# Substitutions in a nanobody against ribosomal protein bS20

The target is small ribosomal subunit protein bS20 from Hydrogenobaculum sp.

Target sequence: MPNKRQAAKRARRDERRREINALHVSRMKTAIRNFKKLIQAKDLETAKAKLPFVVSMIQHAAAKGSIHKNEAARRVSRVTQLLNKALASNEQK

Starting nanobody, numbered sequentially along the chain: QLQLVESGGGLVQAGGSMRLSCAASRNVEILRAGWHRQAPGKQRELVAKIAVEYITYADSVKGRFTISRDNTKNTVYLQMNSLKVEDTAVYYCAAYASGTDRLYWGQGTQVTVSS

Predicted complex (target, then binder):
């Protein structure tokens, strides 16, 4: 009885933690998706202004333990490179 | 070829309201849409834009103008309240559609605000 009760309690706690982590990851992914769409829309001024917010959402997910710090570093690098490539292309015409 | 058709312009007294509409000729995903204006002897300036979920207003119109869109009608609106004489201009709709690499412009609609 104690082991079965403790296992059920752990399962409910683990499910709640997965739900919270999914929320943080979902918010991060939404920020990244919207950022990529700004670049597709050639609104590089807005994209540049929003980069700090996108980075903060990635770093917040890592700070909450919802993603590993290596994933956060990779995602920050990728969104930054995406903007830099778009800015370089815009200068050429 | 995407075409944008503005409507709703005209003459209005200062303090009044007016709503501009901009309808796209095809059912395409509009990634960015906005309103620009050009007063006589001045350069065309951004008034309001909506890109993805982000809305930007010129400082001169904040709190008075509202941009919105109806994706089911491929139409973008500019609600202009508390109109001032300095809002007098030709208003142009502009849009950037998915799958294109250029900004499309409407032919413009005149807005005249009398004192």

All structures and binding effects described here are computed predictions, not measurements.

## Round 1: G99K

The binder's Gly99, in CDR3, has no steady contact with the target. If G99K is engineered into this binder, the target is predicted to find it a slightly tighter partner.

Lys99 makes no steady contact either, but the backbone of neighboring Ser98 gains a hydrogen bond to target Gln40. Replacing a flexible glycine may help settle the loop. This variant becomes the current lead.

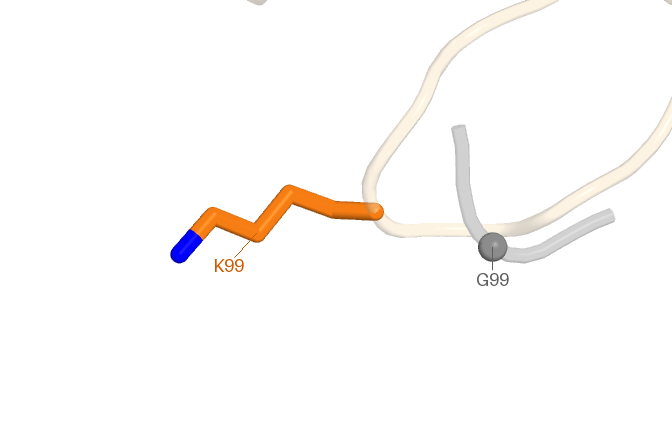
G99K, with the old side chain gray and the new one orange; target residues, blue in close-ups, are too distant to appear here. The close-ups each come from a single predicted structure, whose polar contacts are dashed; some don't hold up in repeat predictions, and the text doesn't count them.

## Round 2: Y54W

Tyr54, in the binder's CDR2, rests against target Leu38, Thr46 and Lys50. Following Y54W, the target is expected to be bound better than by the current lead.

Trp54 keeps target Leu38 and Lys50 and trades Thr46 for Asn34 and Phe53, while binder Lys49 gains a hydrogen bond to Thr46. The larger indole ring probably covers more nonpolar surface between the target's helices. Y54W is carried forward.

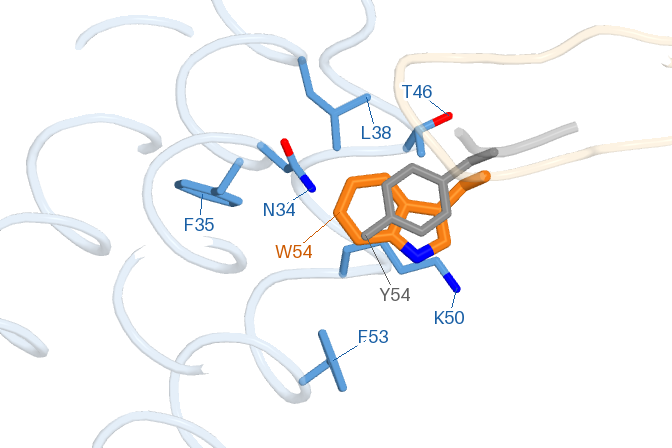
Y54W among target Asn34, Phe35, Leu38, Thr46, Lys50 and Phe53.

## Round 3: E53I

Next door in CDR2, Glu53 hydrogen-bonds to target Asn34. In the model, E53I appears to improve binding.

Ile53 lies against the same asparagine without the hydrogen bond. A carboxylate is costly to pull out of water, so simple nonpolar contact may be the better bargain here. E53I joins the current lead.

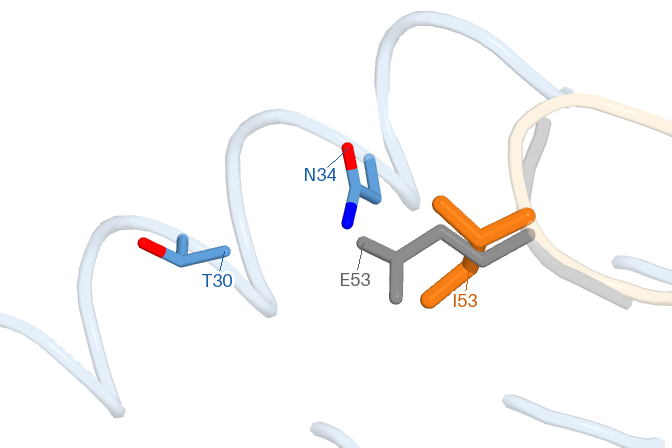
E53I beside target Thr30 and Asn34.

## Round 4: Y96L

The binder's Tyr96, in CDR3, hydrogen-bonds to the backbone of target Gln40 and lies against Ala41 and Lys42. Swapping in Y96L is predicted to leave the nanobody a far weaker binder.

The variant cannot be placed reliably on the target, so its contacts are unknown. A short, branched leucine may be unable to span the surface that tyrosine covers. Tyr96 stays.

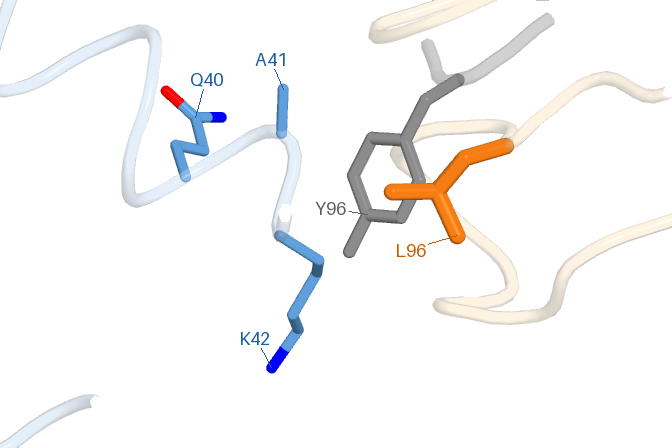
Y96L with target Gln40, Ala41 and Lys42.

## Round 5: Y96F

Y96F removes only the hydroxyl from binder Tyr96, which bonds to the backbone of target Gln40. It leaves the binder's predicted hold on the target about as it was.

Phe96 contacts target Gln40, Ala41 and Lys42 without that bond, and binder Ile53 loses touch with target Asn34. The ring's packing seems sufficient without the hydroxyl. With no clear gain, the current lead keeps tyrosine.

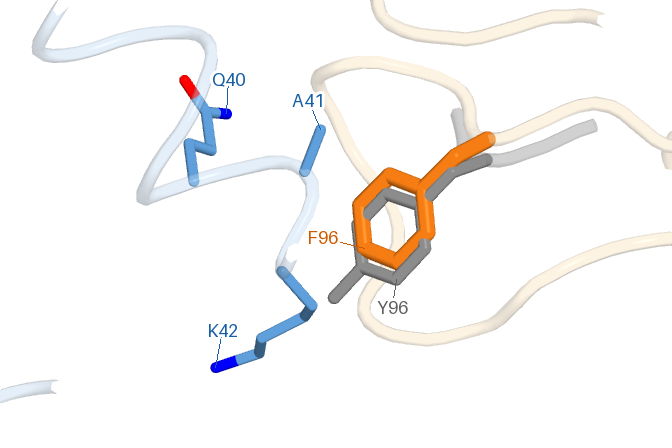
Y96F beside target Gln40, Ala41 and Lys42.

## Round 6: R32Q

Arg32, in the binder's CDR1, hydrogen-bonds to the backbone of target Ala41 and leans on Asp43. If R32Q is built in, the target is expected to find the binder a looser partner.

Gln32 still touches target Asp43 and now hydrogen-bonds to it, but the bond to Ala41 is gone. The new polar pairing may not repay the cost of removing water from the amide. R32Q is dropped.

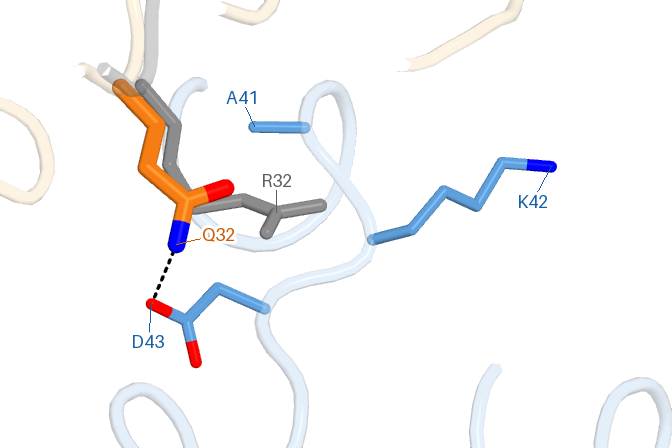
R32Q with target Ala41, Lys42 and Asp43.

## Round 7: W54R

The binder's Trp54 sits against target Asn34, Leu38, Lys50 and Phe53. Following W54R, the target is predicted to be bound far worse than by the current lead.

No dependable bound arrangement emerges. Arginine would replace a broad aromatic face with a positive charge near target Lys50 and the nonpolar Leu38 and Phe53, a likely mismatch. Trp54 is retained.

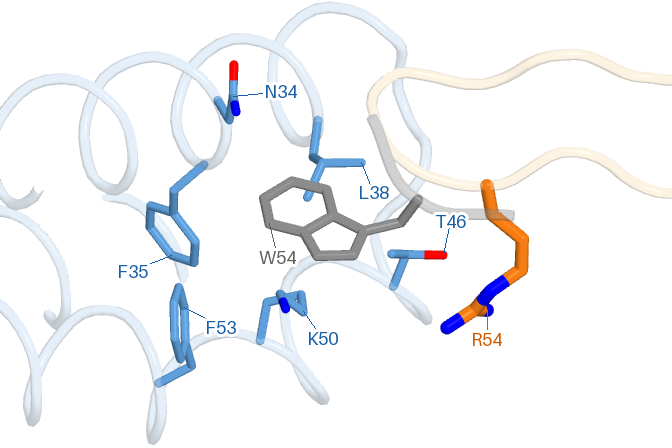
W54R among target Asn34, Phe35, Leu38, Thr46, Lys50 and Phe53.

## Round 8: A97L

Ala97, in the binder's CDR3, makes no lasting contact with the target. A97L appears to have essentially no effect on computed binding.

Leu97 finds no steady partner either. Binder Ala51 gains contact with target Asp43, while binder Tyr96 and Ser98 lose their hydrogen bonds to target Gln40. Extra bulk presumably offers little where it does not meet the target, and A97L is not kept.

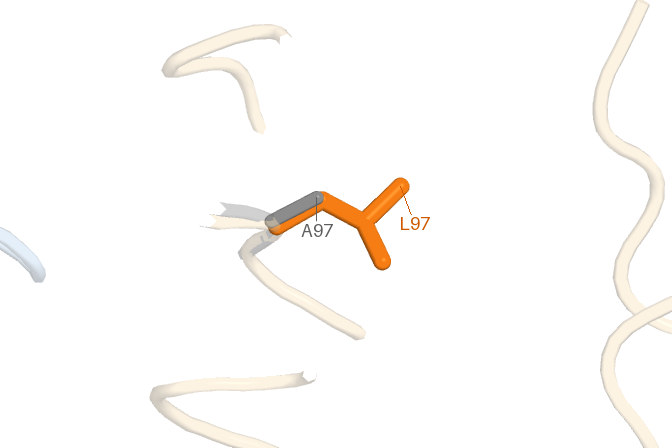
A97L, with no target residue near enough to draw.

## Round 9: A51I

The binder's Ala51, in CDR2, only grazes target Leu38 and Asp43. Swapping in A51I is expected to make the nanobody a much weaker binder.

Ile51 presses on target Asp43, but binder Lys49 loses its salt bridge to that residue and its hydrogen bond to target Thr46. Binder Arg32 also parts from Asp43. The larger side chain seems to crowd out useful polar interactions, so Ala51 stays.

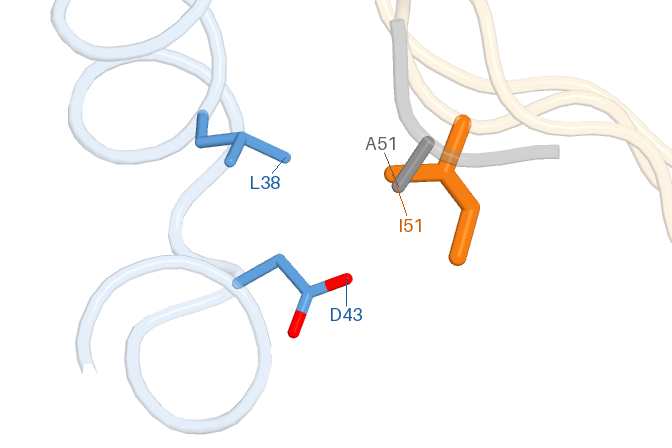
A51I beside target Leu38 and Asp43.

## Round 10: A51V

A51V puts a smaller branched side chain where binder Ala51 brushes target Leu38 and Asp43. It leaves the modelled hold on the target far looser than the current lead's.

Val51 contacts both residues, binder Asp101 gains a salt bridge to target Lys42, and binder Leu103 meets target Lys93. However, binder Leu31 loses target Lys37, and binder Trp54 loses target Phe53. Even modest bulk here may shift how the nanobody sits. A51V is discarded.

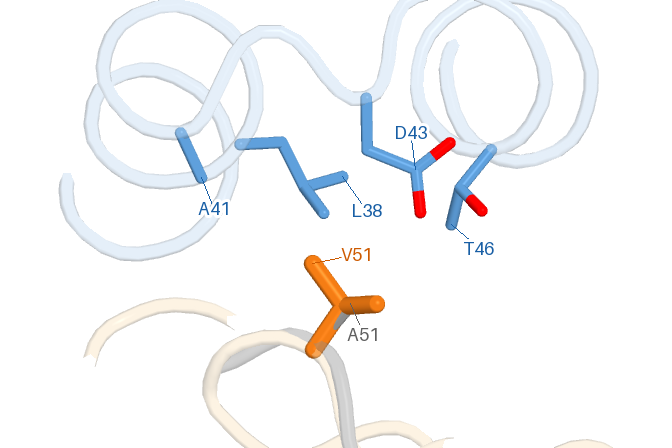
A51V with target Leu38, Ala41, Asp43 and Thr46.

## Round 11: W54F

The indole of binder Trp54 spans target Asn34, Leu38, Lys50 and Phe53. If W54F is engineered in, the target is predicted to find the binder a looser partner.

Phe54 touches target Leu38, Thr46 and Lys50 but misses Asn34 and Phe53. The binder also loses hydrogen bonds from Lys49, Tyr96 and Ser98, although its Ala51 meets target Asp43 and its Asp101 pairs with target Lys42. A single ring is probably too small for this patch, and tryptophan remains.

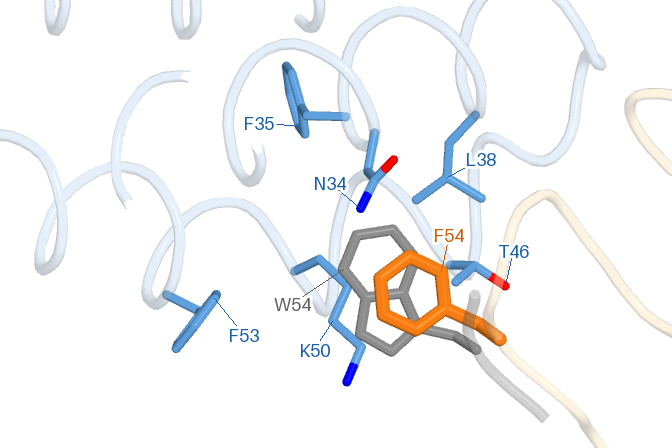
W54F among target Asn34, Phe35, Leu38, Thr46, Lys50 and Phe53.

## Round 12: A51S

A51S adds a hydroxyl to binder Ala51, at the fringe of target Leu38 and Asp43. Following this substitution, the target is expected to be bound about as well as by the current lead.

Ser51 touches and hydrogen-bonds to target Asp43. Meanwhile binder Leu31 loses target Lys37, and binder Tyr96 and Ser98 lose their bonds to target Gln40. Compared with valine and isoleucine, serine suggests that this position needs a small side chain. The current lead is unchanged.

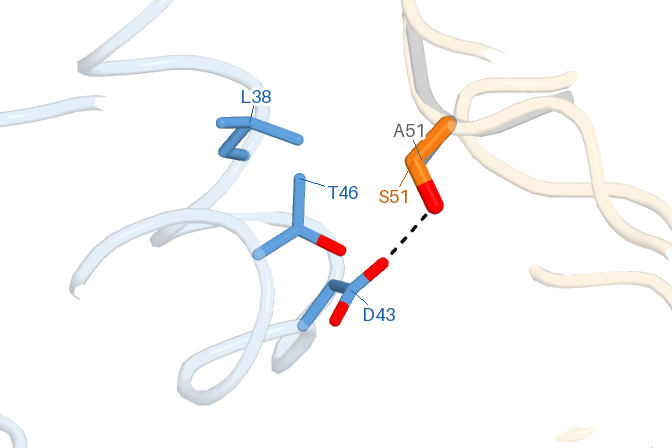
A51S beside target Leu38, Asp43 and Thr46.

## Round 13: R32L

The binder's Arg32 reaches the backbone of target Ala41 with a hydrogen bond and lies along Asp43. R32L appears to make little difference to predicted binding.

Leu32 only skims those residues. Target Lys42 loses contact with binder Tyr96 but gains a salt bridge to binder Asp101, which may compensate. Leucine also lacks arginine's charge and hydrogen bond, so their loss alone cannot explain the glutamine result. Arg32 is kept.

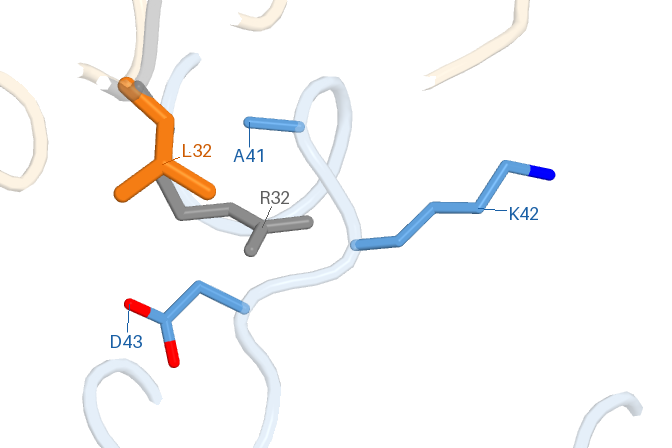
R32L with target Ala41, Lys42 and Asp43.

## Round 14: W54Y

W54Y restores the starting residue where binder Trp54 meets target Asn34, Leu38, Lys50 and Phe53. It leaves the computed hold on the target looser than the current lead's.

Tyr54 returns to target Leu38, Thr46 and Lys50. Binder Ala51 gains target Asp43, but binder Ile53 leaves target Asn34, and the hydrogen bonds from binder Lys49 to Thr46 and binder Tyr96 to Gln40 disappear. As in round 2, the indole's greater reach seems to matter, and Trp54 stays.

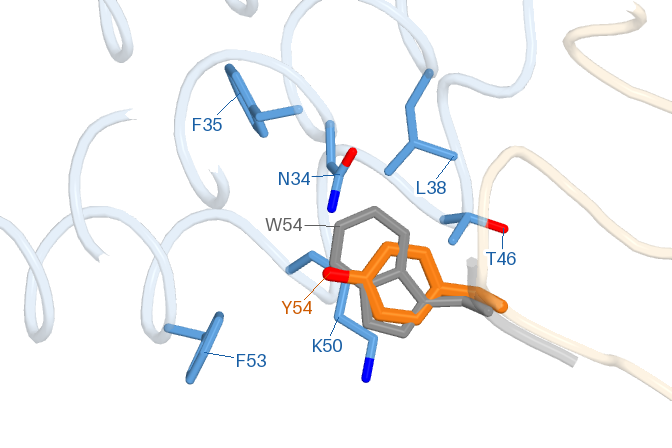
W54Y among target Asn34, Phe35, Leu38, Thr46, Lys50 and Phe53.

## Round 15: L31M

Leu31, in the binder's CDR1, nestles against target Lys37, Gln40 and Ala41. Swapping in L31M is predicted to leave the nanobody a weaker binder.

Met31 keeps target Lys37 and Ala41 but not Gln40, which also loses its hydrogen bonds with binder Tyr96 and Ser98. The salt bridge from binder Glu29 to target Lys37 breaks, though binder Ala51 gains target Asp43. Leucine's compact shape may seat this region better than flexible methionine. L31M is dropped.

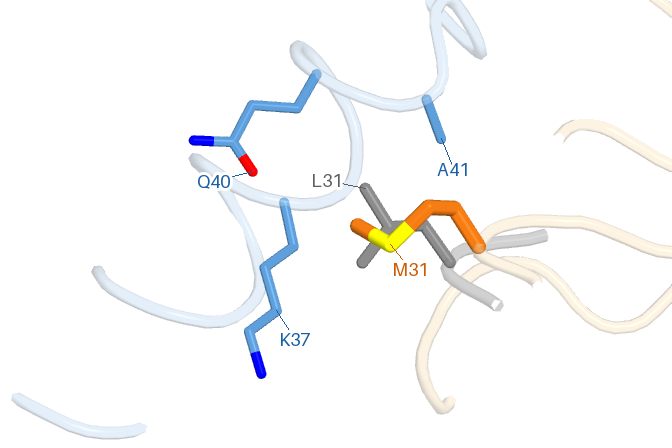
L31M beside target Lys37, Gln40 and Ala41.

## Round 16: W54L

W54L puts an aliphatic side chain where binder Trp54 covers target Asn34, Leu38, Lys50 and Phe53. If it is introduced, the target is expected to find the binder a far looser partner.

The modelled complex is too uncertain to give contacts. Since phenylalanine and tyrosine cost less, this patch probably calls for a flat aromatic surface, beyond mere hydrophobicity. The current lead stands.

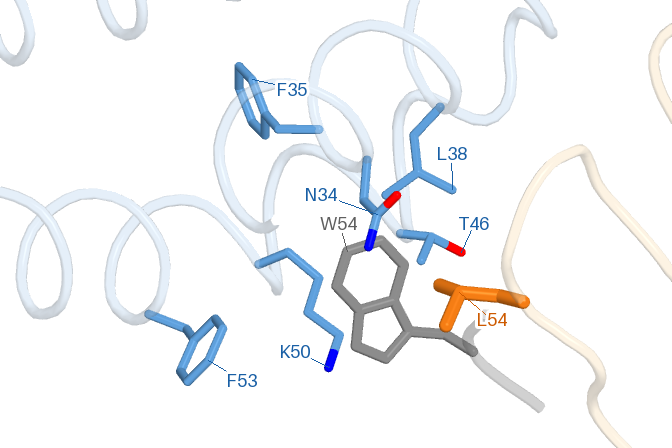
W54L among target Asn34, Phe35, Leu38, Thr46, Lys50 and Phe53.

## Round 17: Y96K

The binder's Tyr96 lies over target Ala41 and Lys42 and bonds to the backbone of Gln40. Following Y96K, the target is predicted to be bound about as well as by the current lead.

Lys96 preserves the backbone bond and the Ala41 contact. Binder Arg32 moves its bond from the backbone of target Ala41 to that of Lys42, and binder Ala51 meets target Asp43. Lysine and the aromatic residues all extend farther than leucine, so reach may be what counts. Tyr96 is retained.

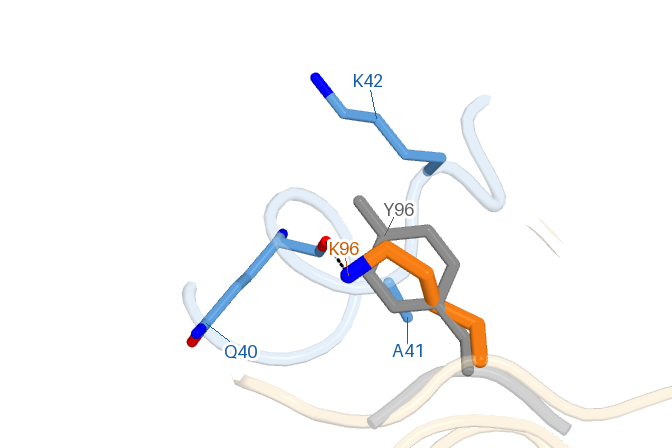
Y96K with target Gln40, Ala41 and Lys42.

## Round 18: V28S

Val28, in the binder's CDR1, has no consistent contact with the target. V28S appears to improve modelled binding slightly.

Ser28 has none either, although binder Tyr96 now also rests against target Gln40. The contacts do not clearly explain the gain, which may be an indirect effect of loop shape. V28S is carried forward.

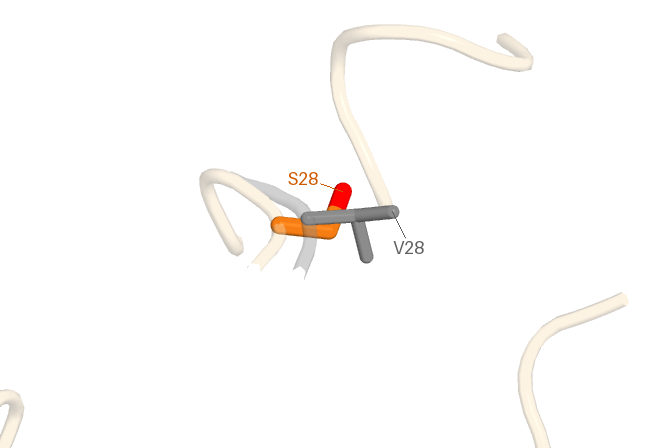
V28S, with no target residue close enough to show.

## What this target wants from a binder

The best design overall carries V28S/E53I/Y54W/G99K. It is predicted to bind far better than the starting nanobody, with a confidently modelled interface.

Final sequence: QLQLVESGGGLVQAGGSMRLSCAASRNSEILRAGWHRQAPGKQRELVAKIAVIWITYADSVKGRFTISRDNTKNTVYLQMNSLKVEDTAVYYCAAYASKTDRLYWGQGTQVTVSS

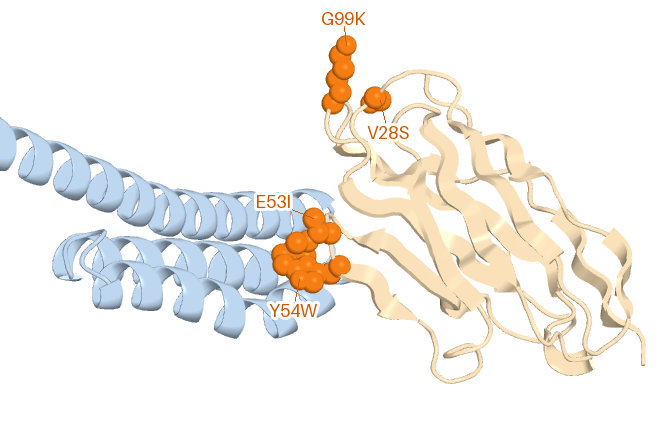
The whole final complex, with the target pale blue, the binder pale orange and the side chains that differ from the start as orange spheres.

The modelled site on bS20 comprises the loop at Lys42 and Asp43 and the helices on either side. The predictions most clearly favor a large aromatic residue at binder position 54, where tryptophan covers target Asn34, Leu38, Lys50 and Phe53. Smaller rings do worse, and leucine or arginine far worse. Beside it, nonpolar isoleucine is favored over glutamate at 53, while Val52, never varied, lies against target Asn34, Lys37 and Leu38.

Polar contacts surround this patch. Binder Lys49 pairs with target Asp43 and bonds to Thr46, binder Glu29 pairs with target Lys37, and binder Tyr96, Ser98 and Asp101 hydrogen-bond to target Gln40. At binder position 96, the predictions accept tyrosine, phenylalanine or lysine, but not the shorter leucine. They prefer leucine to methionine at 31, and arginine or leucine to glutamine at 32.

The predictions also favor keeping binder position 51 small, as alanine or serine. Its light contact looks like room to fill, yet valine and isoleucine both disrupt other contacts and sharply weaken predicted binding. Away from direct contact, serine at 28 and lysine at 99 each bring a slight predicted gain, possibly through the shape of their loops.